The antibody Fv in this example covers a largely helical patch on a DUF982 domain-containing protein from Rhizobiaceae. Helical segments of the target expose phenylalanine, methionine, leucine and threonine side chains among charged arginines and glutamates, and neighbouring loops and a strand complete the surface.

Target sequence: MPVDLWDRSVELMIDSQDHFRCVSNTREAFECLSTCWPTKNGKWFAVARKRCMQALEGEGDPAEAEAAFIKAAEEAGILRN

Starting Fv: VH: QVQLVQSGAEVKKPGSSVKVSCKASGGISDNLVISWVRQAPGQGLEWMGWINLFYGNTNYAQKFQGRVIITADESSNTAYMELNSLKSEDTAVYYCAKLILPGGSSSSYYNDDDIDIWGQGTMVTVSS VL: DIVLTQTPLSLPVSLGDQASISCRSSQSMGGFFATSLFHWYLQKPGQSPKLLIYKVSNRFSGVPDRFSGSGSGTDFTLKISRVEAEDLGVYFCSQNDDDFSETFGAGTKLELK

Numbering runs sequentially along each chain rather than following an antibody scheme. Binder residues are marked VH or VL, and unmarked residues belong to the target. Every structure and outcome here comes from computational prediction, not from measurement.

In the starting model, CDR-H2 gathers around the end of a target helix and the loop after it. VH W50 rests on T35, as does VH V33 from CDR-H1. VH N52 hydrogen-bonds to T35, VH N57 to the backbone of W37, and VH Y55 lies against I14 and C36. In the light chain, VL F32, VL F33 and VL F100 spread over the helical face that includes F30 and M53. Salt bridges join VH D30 to R21 and VL D98 to R49. Each mutant is built on the best design so far and compared with it.

## Mutant 1: VH Y55->S

From what the model says, VH Y55->S in CDR-H2 likely has little effect on binding. The tyrosine lies against I14 and C36. Serine gives up I14, keeps C36 and hydrogen-bonds to the backbone of T35. The pose shifts, and VH N57 replaces VH N52 as a partner of that backbone, while VH D30 gains a backbone hydrogen bond with R21. The new polar contacts may offset the missing ring. The starting design is kept.

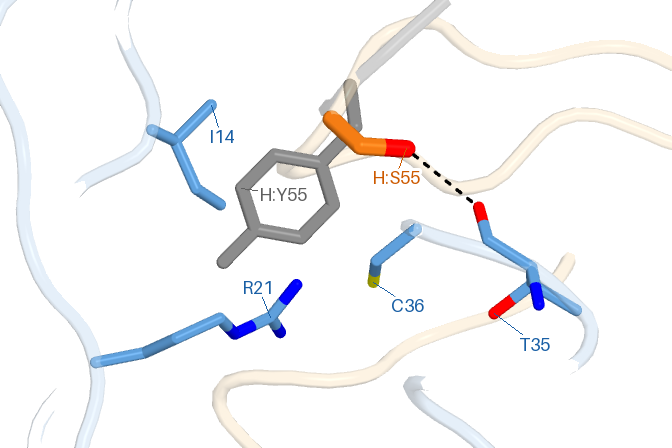
VH Y55->S, with the old side chain in gray, the new one in orange, and target residues I14, R21, T35 and C36 in blue. These views use one predicted model apiece and draw its polar contacts as dashes; the description keeps to bonds found in a majority of the models.

## Mutant 2: VH D30->Y

For this binder, VH D30->Y in CDR-H1 is predicted to hinder binding. The aspartate sits against R21 and forms a salt bridge with it, which a neutral tyrosine cannot do. The mutant cannot be placed reliably on the target, so lost charge pairing and added bulk are only possible explanations. VH D30 stays.

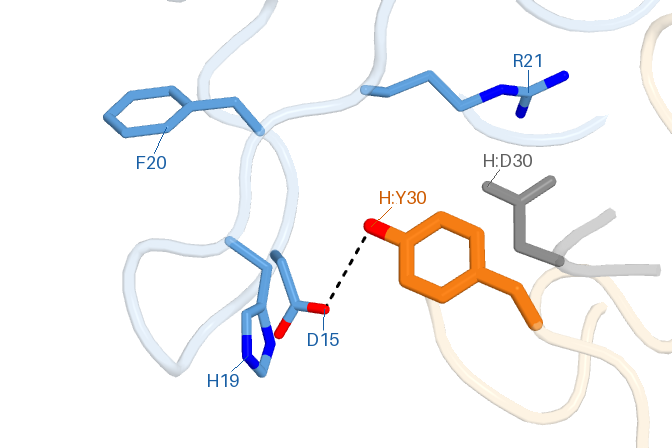
VH D30->Y with target residues D15, H19, F20 and R21.

## Mutant 3: VL D98->Y

The predicted binding outlook for VL D98->Y in CDR-L3 is strongly positive. The aspartate meets R49 through a salt bridge and a backbone hydrogen bond. Tyrosine sacrifices the salt bridge but keeps the backbone bond, lays its ring against M53 and hydrogen-bonds to E57. Elsewhere, VL F32 gains a backbone-to-backbone hydrogen bond with L56, and VH N31 loses its bond to E31.

R49, M53 and E57 lie on successive turns of a helix. Tyrosine probably suits this stripe because it offers a nonpolar face to the methionine and a hydroxyl donor to the glutamate. This mutant becomes the best design so far.

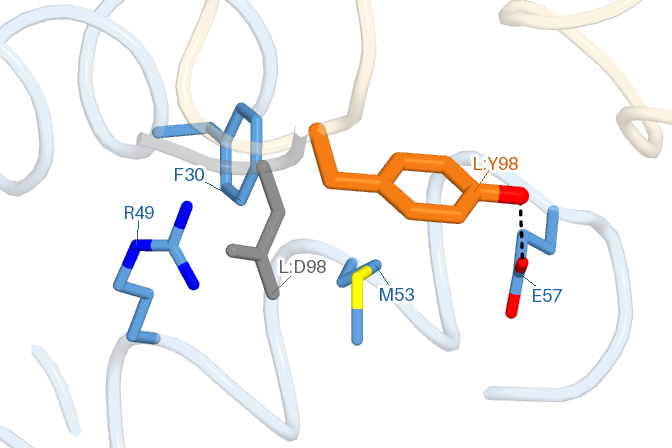
VL D98->Y with target residues F30, R49, M53 and E57.

## Mutant 4: VH L101->N

When VH L101->N is introduced in CDR-H3, the modelled complex is weaker. Leucine leans on E31, whereas asparagine finds no lasting partner on the target. A glutamate has nonpolar methylene groups as well as a charged tip, and leucine may cover these better than a small polar amide can. The leucine is retained.

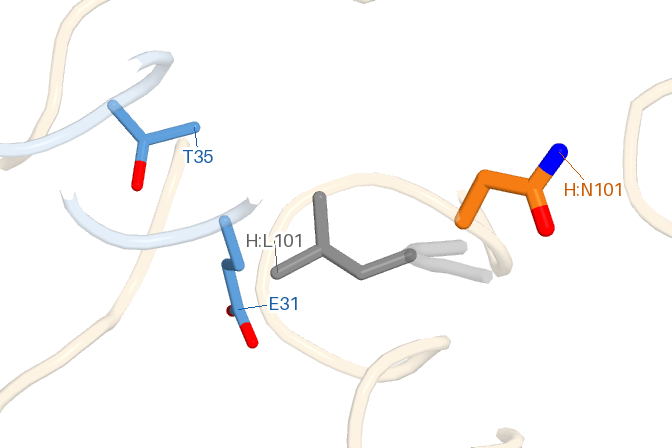
VH L101->N with target residues E31 and T35.

## Mutant 5: VL D99->S

The bottom line on VL D99->S in CDR-L3 is much poorer predicted binding. Both side chains only graze R49, and the mutant even adds packing between VH Y110 and R21 and between VL Y98 and E57. The contacts therefore do not explain the drop. One possibility is that the aspartate attracts R49 at a distance, and another is that it helps shape the loop. VL D99 stays.

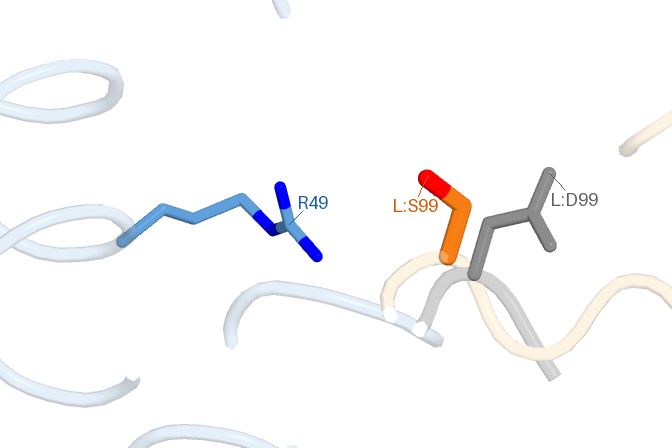
VL D99->S with target residue R49.

## Mutant 6: VH F54->L

According to the model, VH F54->L in CDR-H2 likely leaves binding about the same. Phenylalanine only brushes Q17, and leucine makes no consistent contact. The ring seems to contribute little to the interface. The mutation is not carried forward.

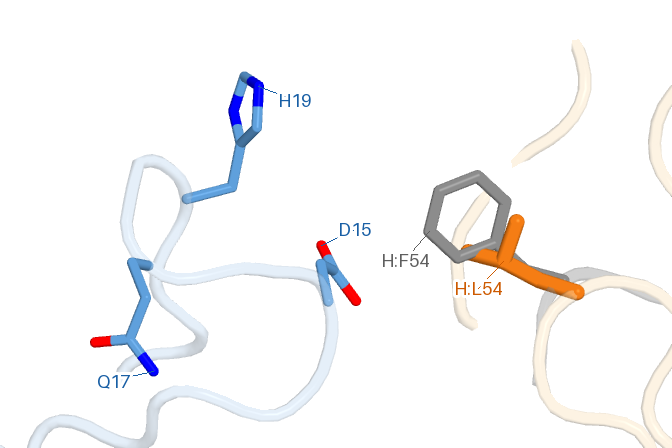
VH F54->L with target residues D15, Q17 and H19.

## Mutant 7: VH W50->F

In this Fv, VH W50->F in CDR-H2 is expected to hinder binding severely. Tryptophan presses against T35, and with phenylalanine the model finds no dependable arrangement of the complex. Although both residues are aromatic, the smaller ring may fail to fill the space beside T35 or to support the surrounding loops. The tryptophan is kept.

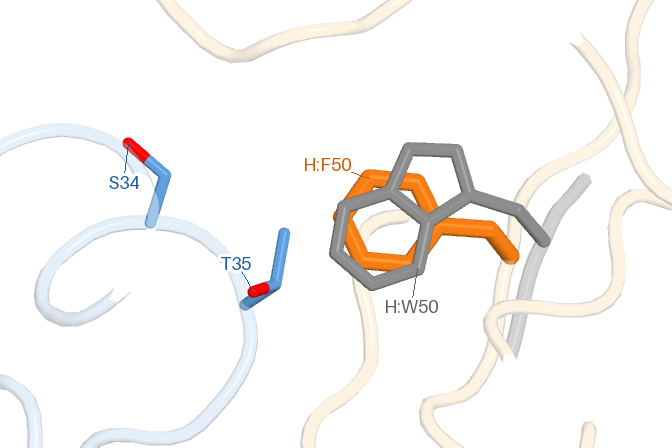
VH W50->F with target residues S34 and T35.

## Mutant 8: VH F54->N and VL G30->S

The computed outlook for VH F54->N in CDR-H2 together with VL G30->S in CDR-L1 is positive. VH N54 loses the faint contact with Q17, and VL S30 skims L56 and E57 just as the glycine does, so direct contacts do not account for the gain. Asparagine might suit an exposed site, or serine might restrain a flexible loop, but neither mutation is tested alone and neither can take the credit. Both join VL Y98 in the best design so far.

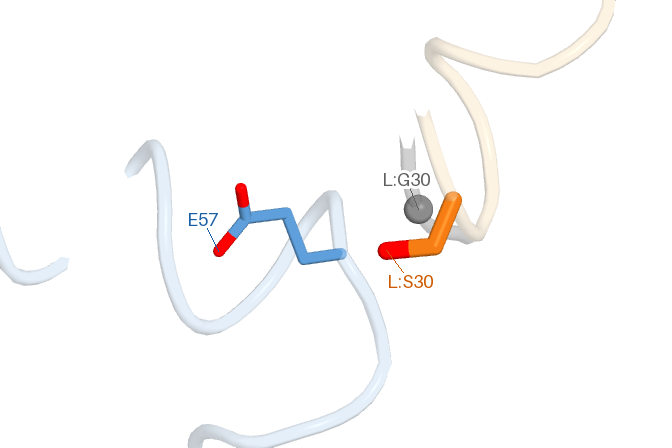
VL G30->S with target residue E57.

## Mutant 9: VL S36->E

With VL S36->E in CDR-L1, the complex is predicted to be much weaker. Neither residue holds a contact with the target, yet the backbone hydrogen bond from VH G103 to E31 disappears. The effect appears indirect: a longer, charged side chain may disturb how CDR-L1 and CDR-H3 sit together. The serine remains.

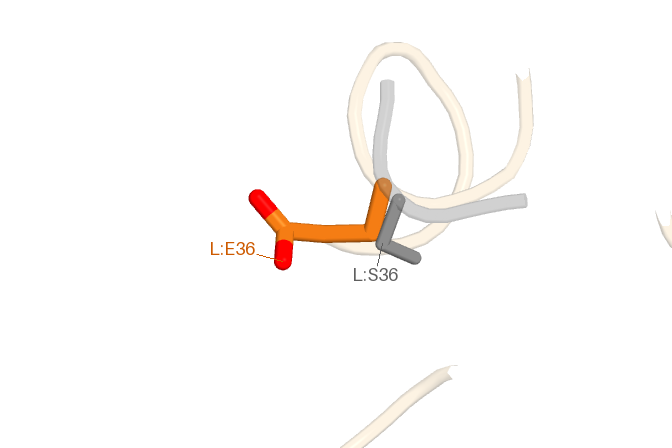
VL S36->E, with no target residue near enough to be drawn.

## Mutant 10: VH Y55->H and VL M29->L

The net result of VH Y55->H in CDR-H2 with VL M29->L in CDR-L1 is poorer predicted binding. In the best design so far, VH Y55 lies against I14, D15 and C36 and hydrogen-bonds to D15 and R21. Histidine preserves the contacts with I14, C36 and R21 but no longer engages D15. Neither residue at VL 29 has a steady target partner, and VL D99 gains a salt bridge with R49.

Losing D15 may matter. However, serine at VH 55 is tolerated in the starting design, where the tyrosine does not engage D15, and VL L29 could instead alter the packing within its loop. Neither mutation is kept.

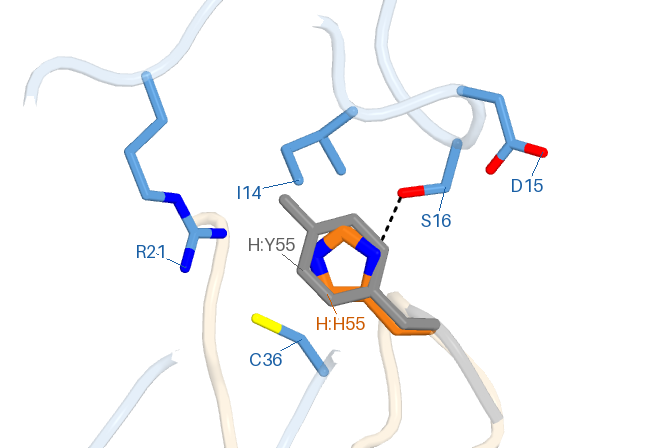
VH Y55->H with target residues I14, D15, S16, R21 and C36.

## Mutant 11: VH S108->Y

The model indicates that VH S108->Y in CDR-H3 likely diminishes binding. Neither serine nor tyrosine settles against the target, and VH G103 in the same loop loses its backbone hydrogen bond to E31. The large ring may reshape the loop while adding no contact in return. The mutation is discarded.

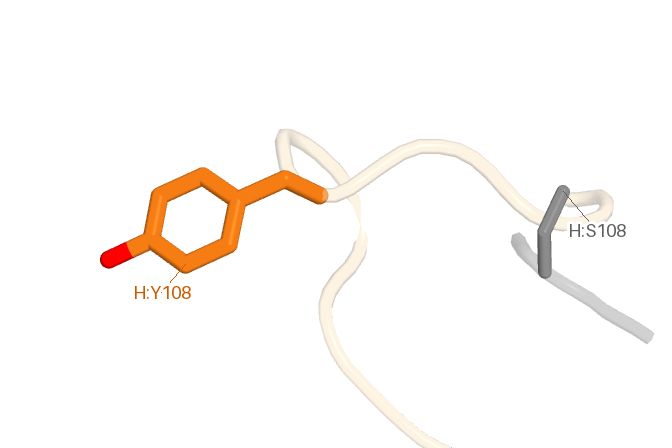
VH S108->Y, with the old binder laid onto the new pose and no target residue close enough to be drawn.

## Mutant 12: VH Y55->E and VL F33->A

For this binder, VH Y55->E in CDR-H2 combined with VL F33->A in CDR-L1 is predicted to hinder binding greatly. No trustworthy pose emerges, so only the old contacts can guide an explanation. Glutamate would put a negative charge where tyrosine bonds to the acidic D15. Alanine removes a ring that spans F30, M53, L56 and E57. Either change could be costly, and their effects cannot be separated. Both aromatic residues stay.

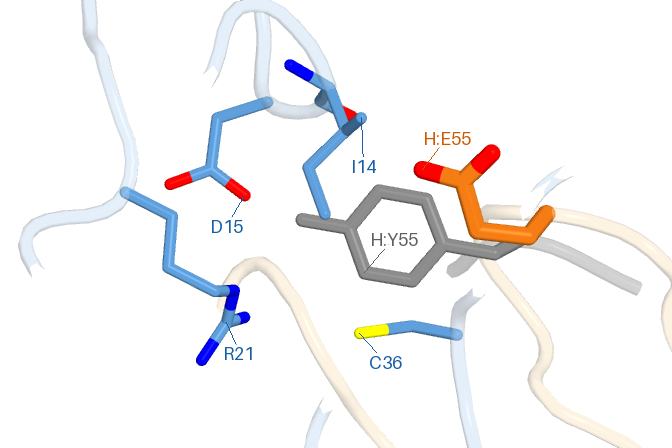
VH Y55->E, with the mutant laid onto the earlier design's pose beside target residues I14, D15, R21 and C36.

## Mutant 13: VL F32->E

The modelled binding outlook for VL F32->E in CDR-L1 is strongly negative. Phenylalanine rests against R27 and L56, and its backbone bonds to that of L56. Glutamate makes only glancing contact with M1, L56 and E57 and forms no salt bridge with R27. VL A34 gains a backbone hydrogen bond to E57, but VL F33 leaves M53 and VH G103 loses its bond to E31. The ring probably helps seat the whole loop, and it is retained.

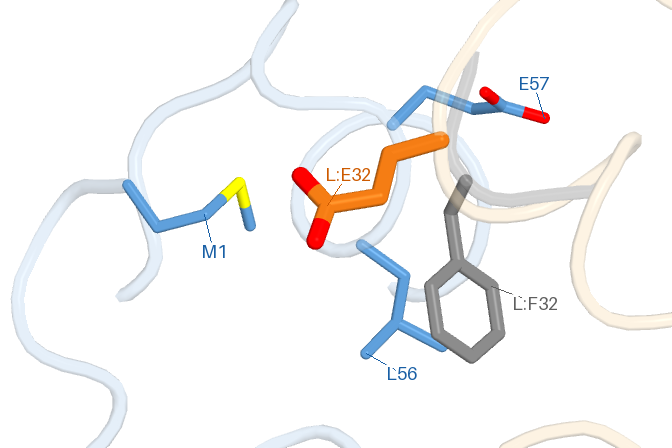
VL F32->E, with the old binder laid onto the new pose beside target residues M1, L56 and E57.

## Mutant 14: VL F32->T

When VL F32->T is introduced, the computed complex is far weaker. Threonine scarcely reaches L56, giving up both the packing and the backbone bond. The hydrogen bonds from VH Y55 to D15 and from VH G103 to E31 also go, and VH E74 comes close to the like-charged D15. Since a neutral residue and an acidic one both fare badly here, loss of the large nonpolar ring is a likelier common cause than charge. VL F32 again stays.

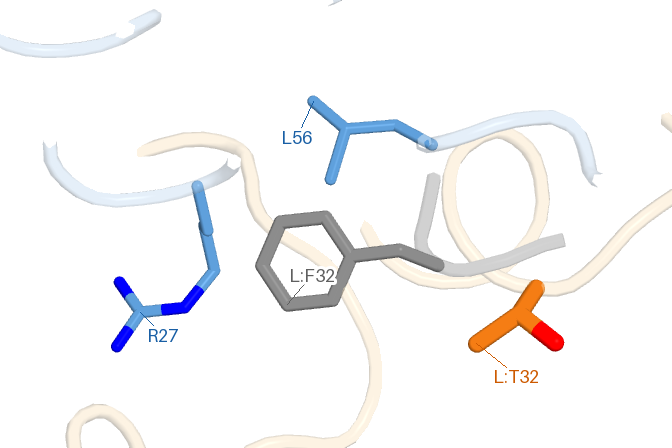
VL F32->T with target residues R27 and L56.

## Mutant 15: VH W50->S and VL F32->L

The bottom line on VH W50->S in CDR-H2 with VL F32->L in CDR-L1 is much poorer expected binding. The pair removes the ring on T35 and the ring on R27 and L56, and the position of the Fv becomes uncertain. Given the result with phenylalanine at VH 50, serine there could be enough to explain the drop. Whether leucine can serve at VL 32 thus remains open. Neither mutation is adopted.

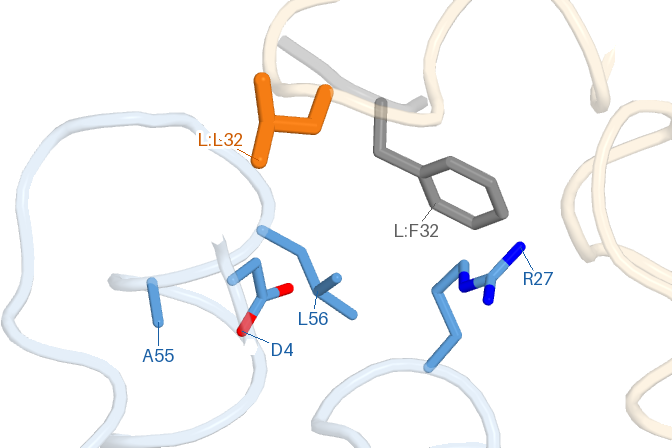
VL F32->L, with the mutant laid onto the earlier design's pose beside target residues D4, R27, A55 and L56.

## The resulting design and its interface

The best design overall is mutant 8, which carries VH F54->N, VL G30->S and VL D98->Y. It is predicted to bind far better than the starting Fv, and its interface is modelled with moderate confidence.

Final Fv: VH: QVQLVQSGAEVKKPGSSVKVSCKASGGISDNLVISWVRQAPGQGLEWMGWINLNYGNTNYAQKFQGRVIITADESSNTAYMELNSLKSEDTAVYYCAKLILPGGSSSSYYNDDDIDIWGQGTMVTVSS VL: DIVLTQTPLSLPVSLGDQASISCRSSQSMSGFFATSLFHWYLQKPGQSPKLLIYKVSNRFSGVPDRFSGSGSGTDFTLKISRVEAEDLGVYFCSQNDYDFSETFGAGTKLELK

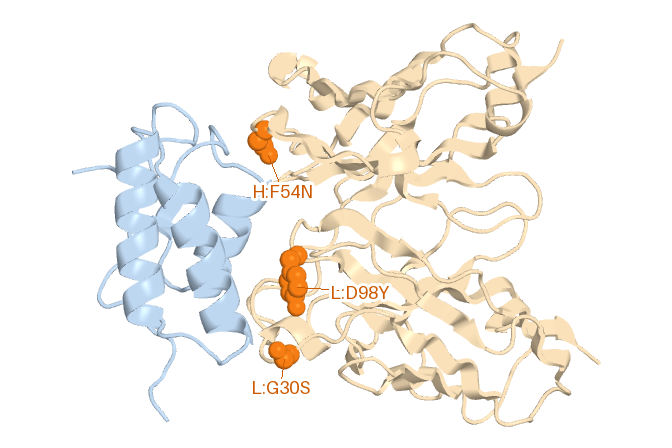
The whole final complex, with the target in pale blue, the binder in pale orange and the side chains that differ from the start as orange spheres.

On the target's helical face, the predictions favor aromatic side chains. The clearest cases are tyrosine at VL 98, which covers M53 and bonds to E57, and phenylalanine at VL 32, against R27 and L56. VL F33 and VL F100 extend this cover over F30, although neither is tested alone.

In the heavy chain, they favor tryptophan at VH 50 against T35, accompanied in the model by VH N52 and VH N57 bonding to the target backbone. Tyrosine at VH 55 fits the site formed by I14, D15, R21 and C36, though serine does about as well in the starting design. Near E31, they favor leucine over asparagine at VH 101 and a CDR-H3 shape that lets the VH G103 backbone reach the glutamate. VH 54 appears not to need a ring.

The predictions also favor keeping the aspartates at VH 30 and VL 99, near R21 and R49, even though the salt bridge at VL 98 is worth trading for tyrosine. They argue against shrinking VH W50, putting a polar residue at VL 32, and replacing the serines at VL 36 and VH 108 with charged or bulky side chains, which can weaken the modelled complex without any steady contact with the target.